Scientist: How does a small protein hold on to a site that asks for both hydrogen bonds along an exposed strand and nonpolar cover for the helices beside it? That is the problem posed by the preprotein translocase subunit SecB from Petrotoga.

The target sequence is: MKMSNIQMRYDIIKKLNYELKDESLNNKKLTPNIDISVTQNFQPKEKEYFGTLGLKIKFHLKESKKIVLKLELETEAGFYGNPKIKENEFKELVIKSGIMSLLQISRAKIISISANFGFVPPIYLPMLNINELVEKELEKAKITNQ

The starting minibinder, 83 residues long, is: MYVSVRLTLEDAEVDENGRLRVRGVRVEPERDSVDEYALLMLDALIDINLDMVDGLRERGILPEDAYREARRQLEEIRRRYVG

This is the structural model for those sequences.
Amino acid sequence: MKMSNIQMRYDIIKKLNYELKDESLNNKKLTPNIDISVTQNFQPKEKEYFGTLGLKIKFHLKESKKIVLKLELETEAGFYGNPKIKENEFKELVIKSGIMSLLQISRAKIISISANFGFVPPIYLPMLNINELVEKELEKAKITNQ
Amino acid sequence: MYVSVRLTLEDAEVDENGRLRVRGVRVEPERDSVDEYALLMLDALIDINLDMVDGLRERGILPEDAYREARRQLEEIRRRYVG
């Protein structure tokens, strides 16, 4: 069995911001913005490779420049790498594999958190094609988690 | 290092059933570097946005012409900046 050459050692929520105004969304002209941003930082460590990814997901709905719905989530993950691989291989793995992993974790957090907000329009809209697969994996993990 | 892709849905309305419907789309990339790792990050974000646009089409939010335009803009960004 070959272990992964990178491991996500932690993930944390750095920022969560949710606002819903009292206005009805029906028959309004809205401007949705979906912004996914990634930051990356690689740091030297004495015994192994280390790098972080930050992921920010912003979803805004505006009516005539006024935000009527806002959801912002910022997460960070730390990755450690097998010292037997090359440094450039570590950086590529963090980017190629790590972004998707952190995205899936962050989407699962949005789904879980938003279930408690009680708002009408689903925040899932931009992610629902992939979100169905994530929801199925979360249910499998819950069944096998003990 | 920082990379983002912003998807703006234009002329959007929420109908009486609470469904979001849009007529157009604009895609805006942003980055603070041109090195190979920033390009890998941009490429990954383009794939993520393609999946989101596919989902918006499947749910009836994007009509066919807006869907094709969104995919065209994302693939043009990939061709122009990633190669």

Colleague: The binder's first strand pairs with the target strand running from P32 to Q40, while its helix lies against target residues including I95, I99 and M100. Every structure and effect discussed here is computed rather than measured. Each variant is compared with the parent sequence, meaning the best design so far.

Scientist: If we introduce D11→V into the binder, should we expect it to improve?

Colleague: No, expect a large decline. D11 sits in a binder loop and only grazes target L30, and with valine the binder cannot be placed reliably. So slight a contact doesn't explain the loss, though a branched, nonpolar residue may suit the loop's shape poorly.

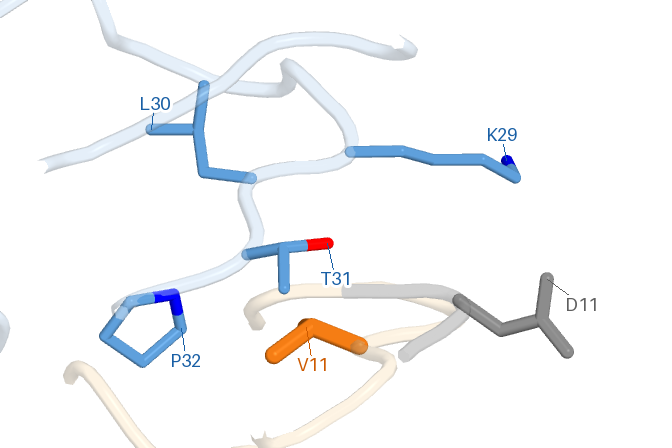
Binder mutation D11→V, with the old side chain in gray, the new one in orange, and target K29, L30, T31 and P32 in blue. These views use one predicted model apiece and draw its polar contacts as dashes; the text goes by what most predictions agree on, which may be fewer bonds.

Scientist: Does V3→H tend to improve or spoil predicted binding?

Colleague: It is predicted to spoil it badly. V3, in the binder's first strand, makes a backbone hydrogen bond with target V38, and the variant has no dependable docked arrangement. Histidine has the same backbone, so its larger, polar ring is the likely difficulty.

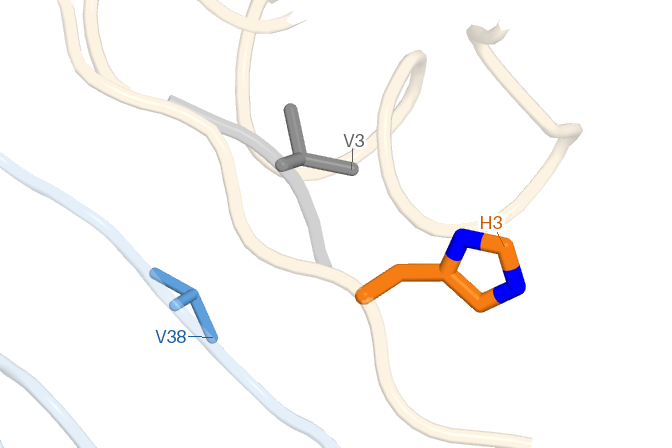
V3→H near target V38, with the variant laid onto the parent's pose.

Scientist: Would you expect M1→Y to destabilise the complex?

Colleague: Yes, the complex is likely to be greatly destabilised. Binder M1 rests against target Q40 and pairs with its backbone. Tyrosine still touches Q40 and hydrogen bonds to it, but the backbone pairing goes, as does the packing of binder A12 against target L30. The ring may disturb how the whole strand sits.

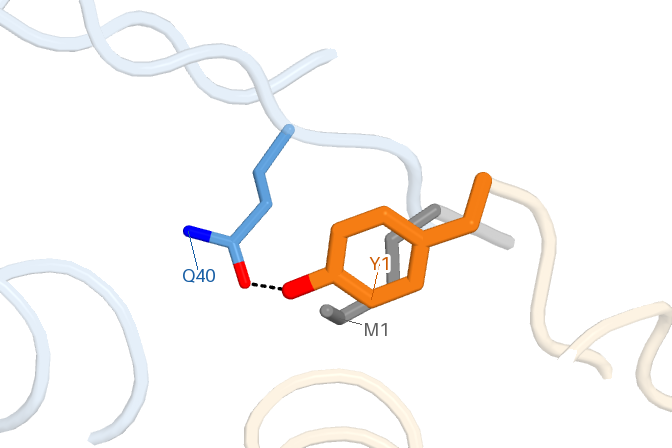
M1→Y beside target Q40.

Scientist: Does A12→K leave the predicted affinity intact?

Colleague: No, predicted affinity drops sharply. A12, in the binder's second strand, bonds to the backbone of target L30 and nestles against L30 and P32. With lysine, no trustworthy binding position emerges. A space suited to a methyl group probably cannot take a long, charged chain.

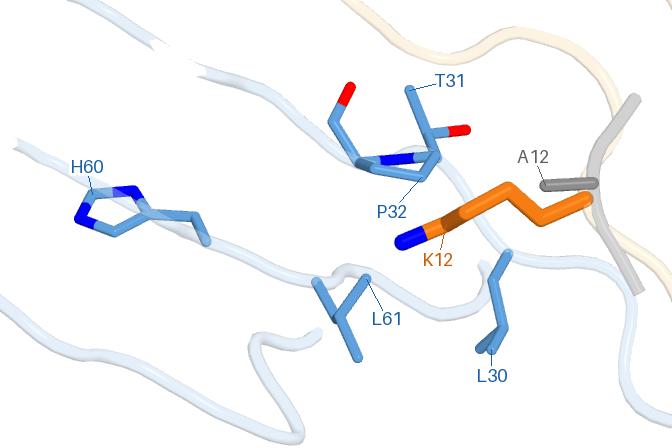
A12→K laid onto the parent's pose, among target L30, T31, P32, H60 and L61.

Scientist: In the model, does V14→T tighten or loosen the complex?

Colleague: It tightens the modelled complex greatly, and this variant becomes the parent sequence. V14, also in the binder's second strand, only brushes target L25 and K28. Threonine is similar in size but carries a hydroxyl, and it hydrogen bonds to the target backbone at L25, N27 and K28 while touching N26. Its own backbone pairs with target N27 and K28, and binder D15 and E16 add bonds to the same stretch. That network appears to outweigh the lost packing of binder A12 against target L30.

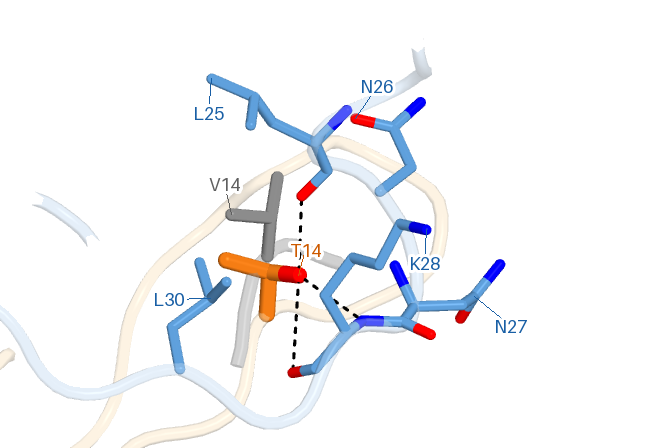
V14→T with target L25, N26, N27, K28 and L30.

Scientist: If we introduce T14→R, should we expect an improvement?

Colleague: No, expect a steep decline, so T14 stays. Arginine merely skims target L25, N26, K28 and P122 to Y124. The threonine's hydrogen bonds vanish, along with those from binder D15 and E16. Polarity alone seems insufficient, and the bonding group probably has to sit close to the backbone.

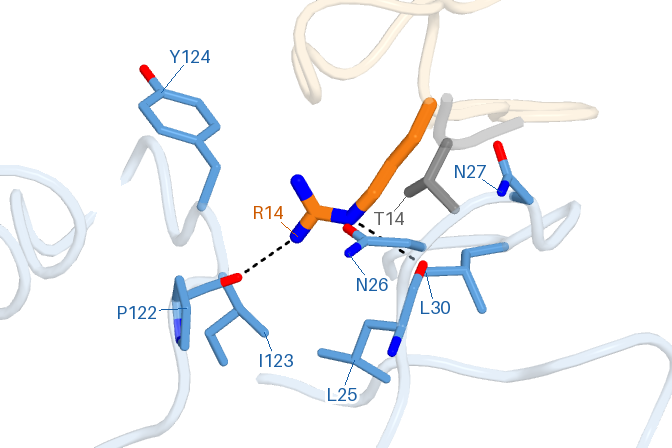
T14→R with target L25, N26, N27, P122, I123 and Y124.

Scientist: Is Y2→L expected to improve or spoil binding?

Colleague: It is expected to spoil it. Y2, in the binder's first strand, lies across target S37 and T39, whereas leucine reaches only T39. The broad ring probably covers the paired strand better.

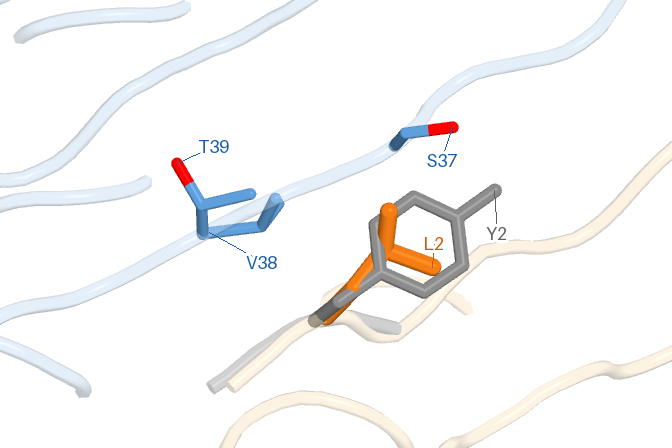
Y2→L opposite target S37, V38 and T39.

Scientist: Would you expect M52→V to make the complex less stable?

Colleague: No, predicted stability stays about the same, and the parent sequence keeps M52. This binder helix residue touches target I34, I36 and M127, while the shorter valine retains only M127. Binder L40 gains a contact with target K96, which may offset the loss.

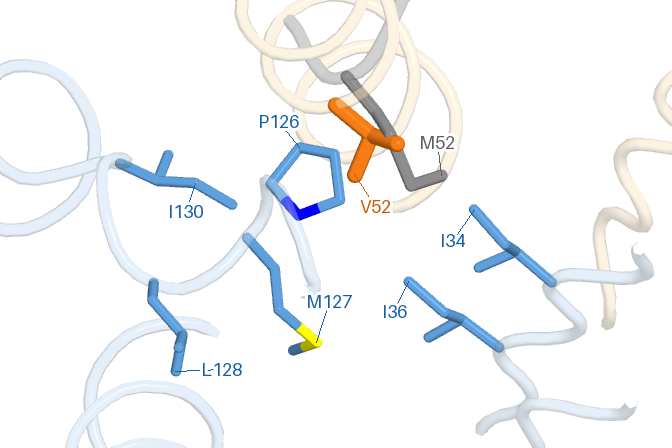
M52→V near target I34, I36, P126 and M127.

Scientist: Does A44→M leave the computed affinity unchanged?

Colleague: No, computed affinity increases, and M44 joins T14 in the parent sequence. From the binder helix, alanine reaches only target I99. Methionine extends across I95, K96, I99 and M100, and binder L40 also meets K96, although binder M41 loses target T39. A flexible, nonpolar chain appears to fill space that alanine leaves open along the target helix.

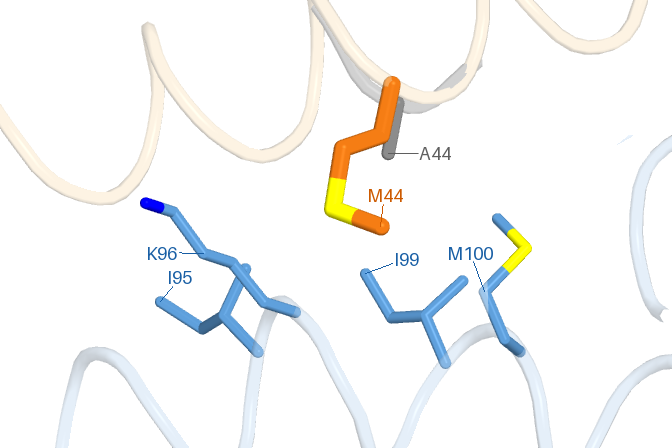
A44→M against target I95, K96, I99 and M100.

Scientist: Does L7→S tighten or loosen the modelled complex?

Colleague: It loosens it greatly in the prediction. Both residues make the first strand's backbone hydrogen bond with target I34, so that bond doesn't explain the drop. Elsewhere, binder M52 loses target M127 and binder Y37 gains target N88. Leucine may support the nonpolar packing between strand and helix in a way that small, polar serine cannot.

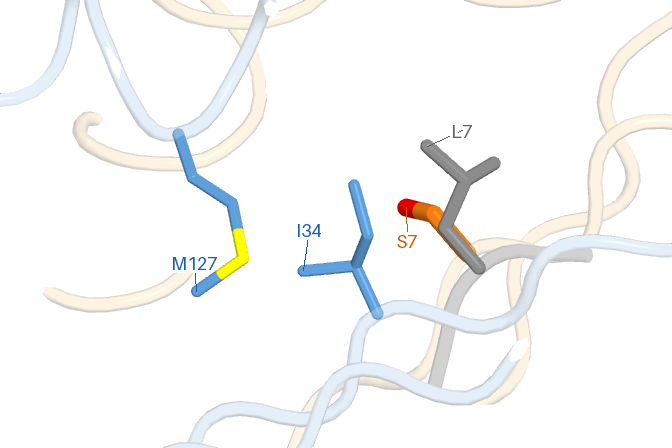
L7→S near target I34 and M127.

Scientist: Should we expect M44→W to improve the binder?

Colleague: No, expect a decline, so M44 stays. Tryptophan keeps target I99 and reaches V38 and L103, but gives up I95, K96 and M100. Binder L40 and I48 also lose their contacts with target I95 and M100, respectively. Since methionine beats both alanine and tryptophan, the site seems to favor reach without rigid bulk.

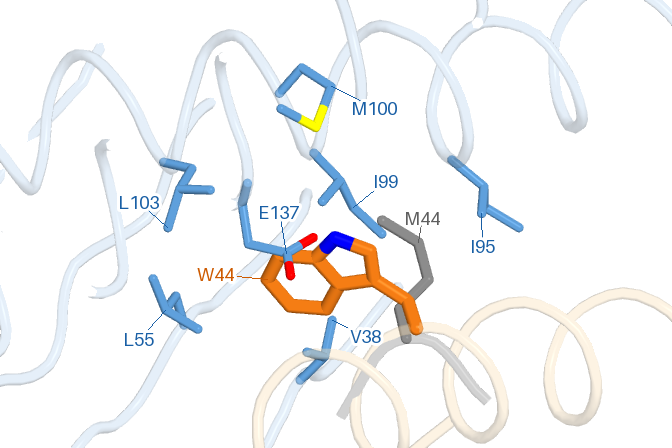
M44→W among target V38, I95, I99, M100 and L103.

Scientist: Does Y37→D tend to help or harm predicted binding?

Colleague: It seems to do neither, and Y37 is retained. On the binder helix, aspartate touches target K91 and I95 just as tyrosine does. Binder M1 loses its packing against target Q40, and binder L56 against target P126, with no evident net cost.

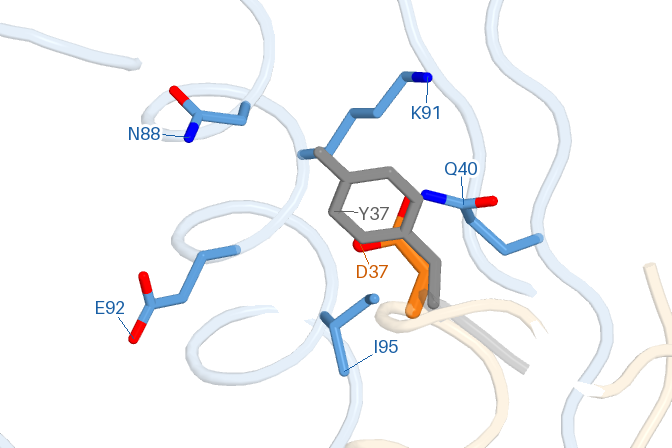
Y37→D with target Q40, N88, K91, E92 and I95.

Scientist: Would G18→M be expected to destabilise the complex?

Colleague: No, its stability is expected to stay much the same, and the mutation is not kept. Glycine and methionine alike, in the binder's third strand, hardly reach target I123, so the added chain appears to find little to hold. A new hydrogen bond from binder D11 to target T31 brings no clear gain.

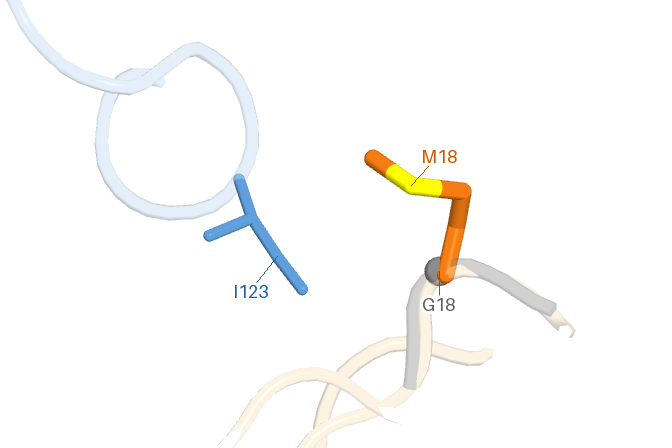
G18→M near target I123.

Scientist: Is the predicted affinity intact after R6→Q?

Colleague: Yes, it is essentially intact in the model, and the parent sequence keeps R6. In the binder's first strand, arginine lies against target N33 and D35. Glutamine hydrogen bonds to N33 and still touches D35. The positive charge therefore looks dispensable, even though it forms a salt bridge with D35 in the starting design.

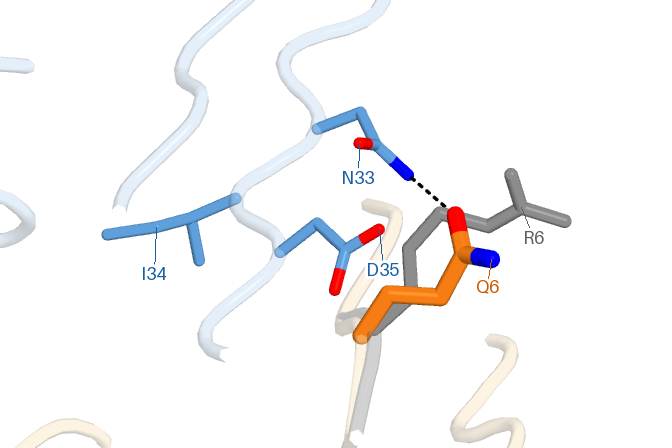
R6→Q opposite target N33, I34 and D35.

Scientist: In the model, is the complex tighter or looser with Y37→N?

Colleague: Neither, the modelled complex holds about as well, so Y37 remains. Asparagine keeps target I95 and trades the K91 contact for a hydrogen bond to N88. Binder M1 loses packing against target Q40, and binder M44 against target I95 and M100. Taken with the aspartate variant, this suggests that position 37 needs no ring.

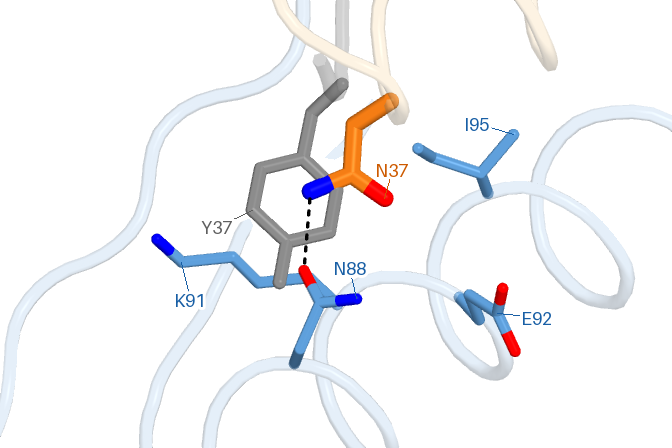
Y37→N with target N88, K91, E92 and I95.

Scientist: If we introduce D11→M, should we expect a better binder?

Colleague: No, expect a large decline. In the parent sequence, D11 rests against target K29 and has a backbone hydrogen bond to T31, whereas methionine only touches T31. Aspartate's negative charge may suit the nearby lysine. Valine also fares badly here, before those contacts appear, so aspartate may help shape the binder loop as well.

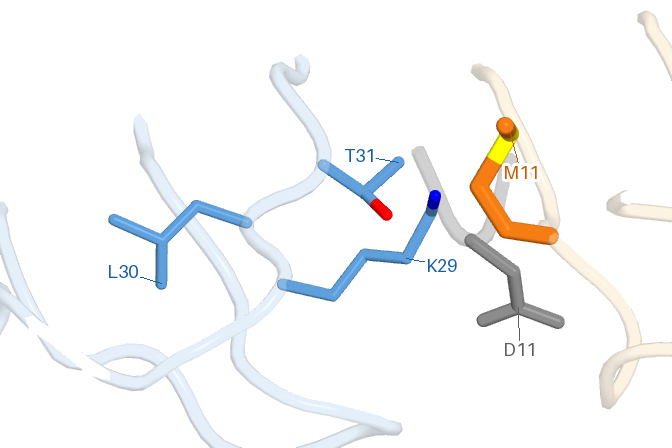
D11→M beside target K29, L30 and T31.

Scientist: Which design comes out best overall?

Colleague: The one carrying V14→T and A44→M, which is predicted to bind far better than the start and has a confidently modelled interface.

Its sequence is: MYVSVRLTLEDAETDENGRLRVRGVRVEPERDSVDEYALLMLDMLIDINLDMVDGLRERGILPEDAYREARRQLEEIRRRYVG

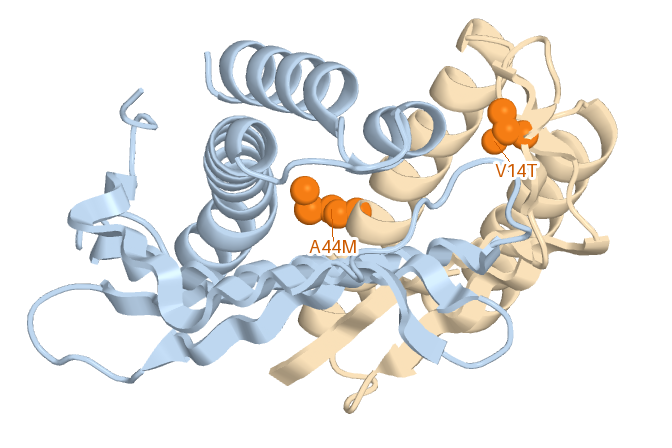
The whole final complex, with the target in pale blue, the binder in pale orange, and the side chains from V14→T and A44→M as orange spheres.

Scientist: So what does this target want from a binder?

Colleague: The predictions favor backbone pairing along target L30 to Q40, carried by binder positions 1, 3, 5, 7, 9 and 12. Among the residues compared, they prefer flexible methionine at 1, an aromatic ring at 2, nonpolar valine and leucine at 3 and 7, aspartate at 11 and a small side chain at 12. At 14 they favor threonine's short, hydroxyl-bearing chain, although its hydrogen bonds do not show among the final model's contacts, so that explanation is tentative.

On the binder helix, they favor nonpolar cover for target I95, I99, M100 and L103, with flexible methionine at 44 flanked by L40, M41 and I48. Binder positions 6, 18, 37 and 52 tolerate the mutations tried without gaining from them. The predictions argue against rings at 1, 3 and 44, leucine at 2, serine at 7, nonpolar replacements at 11, and long, positively charged chains at 12 and 14.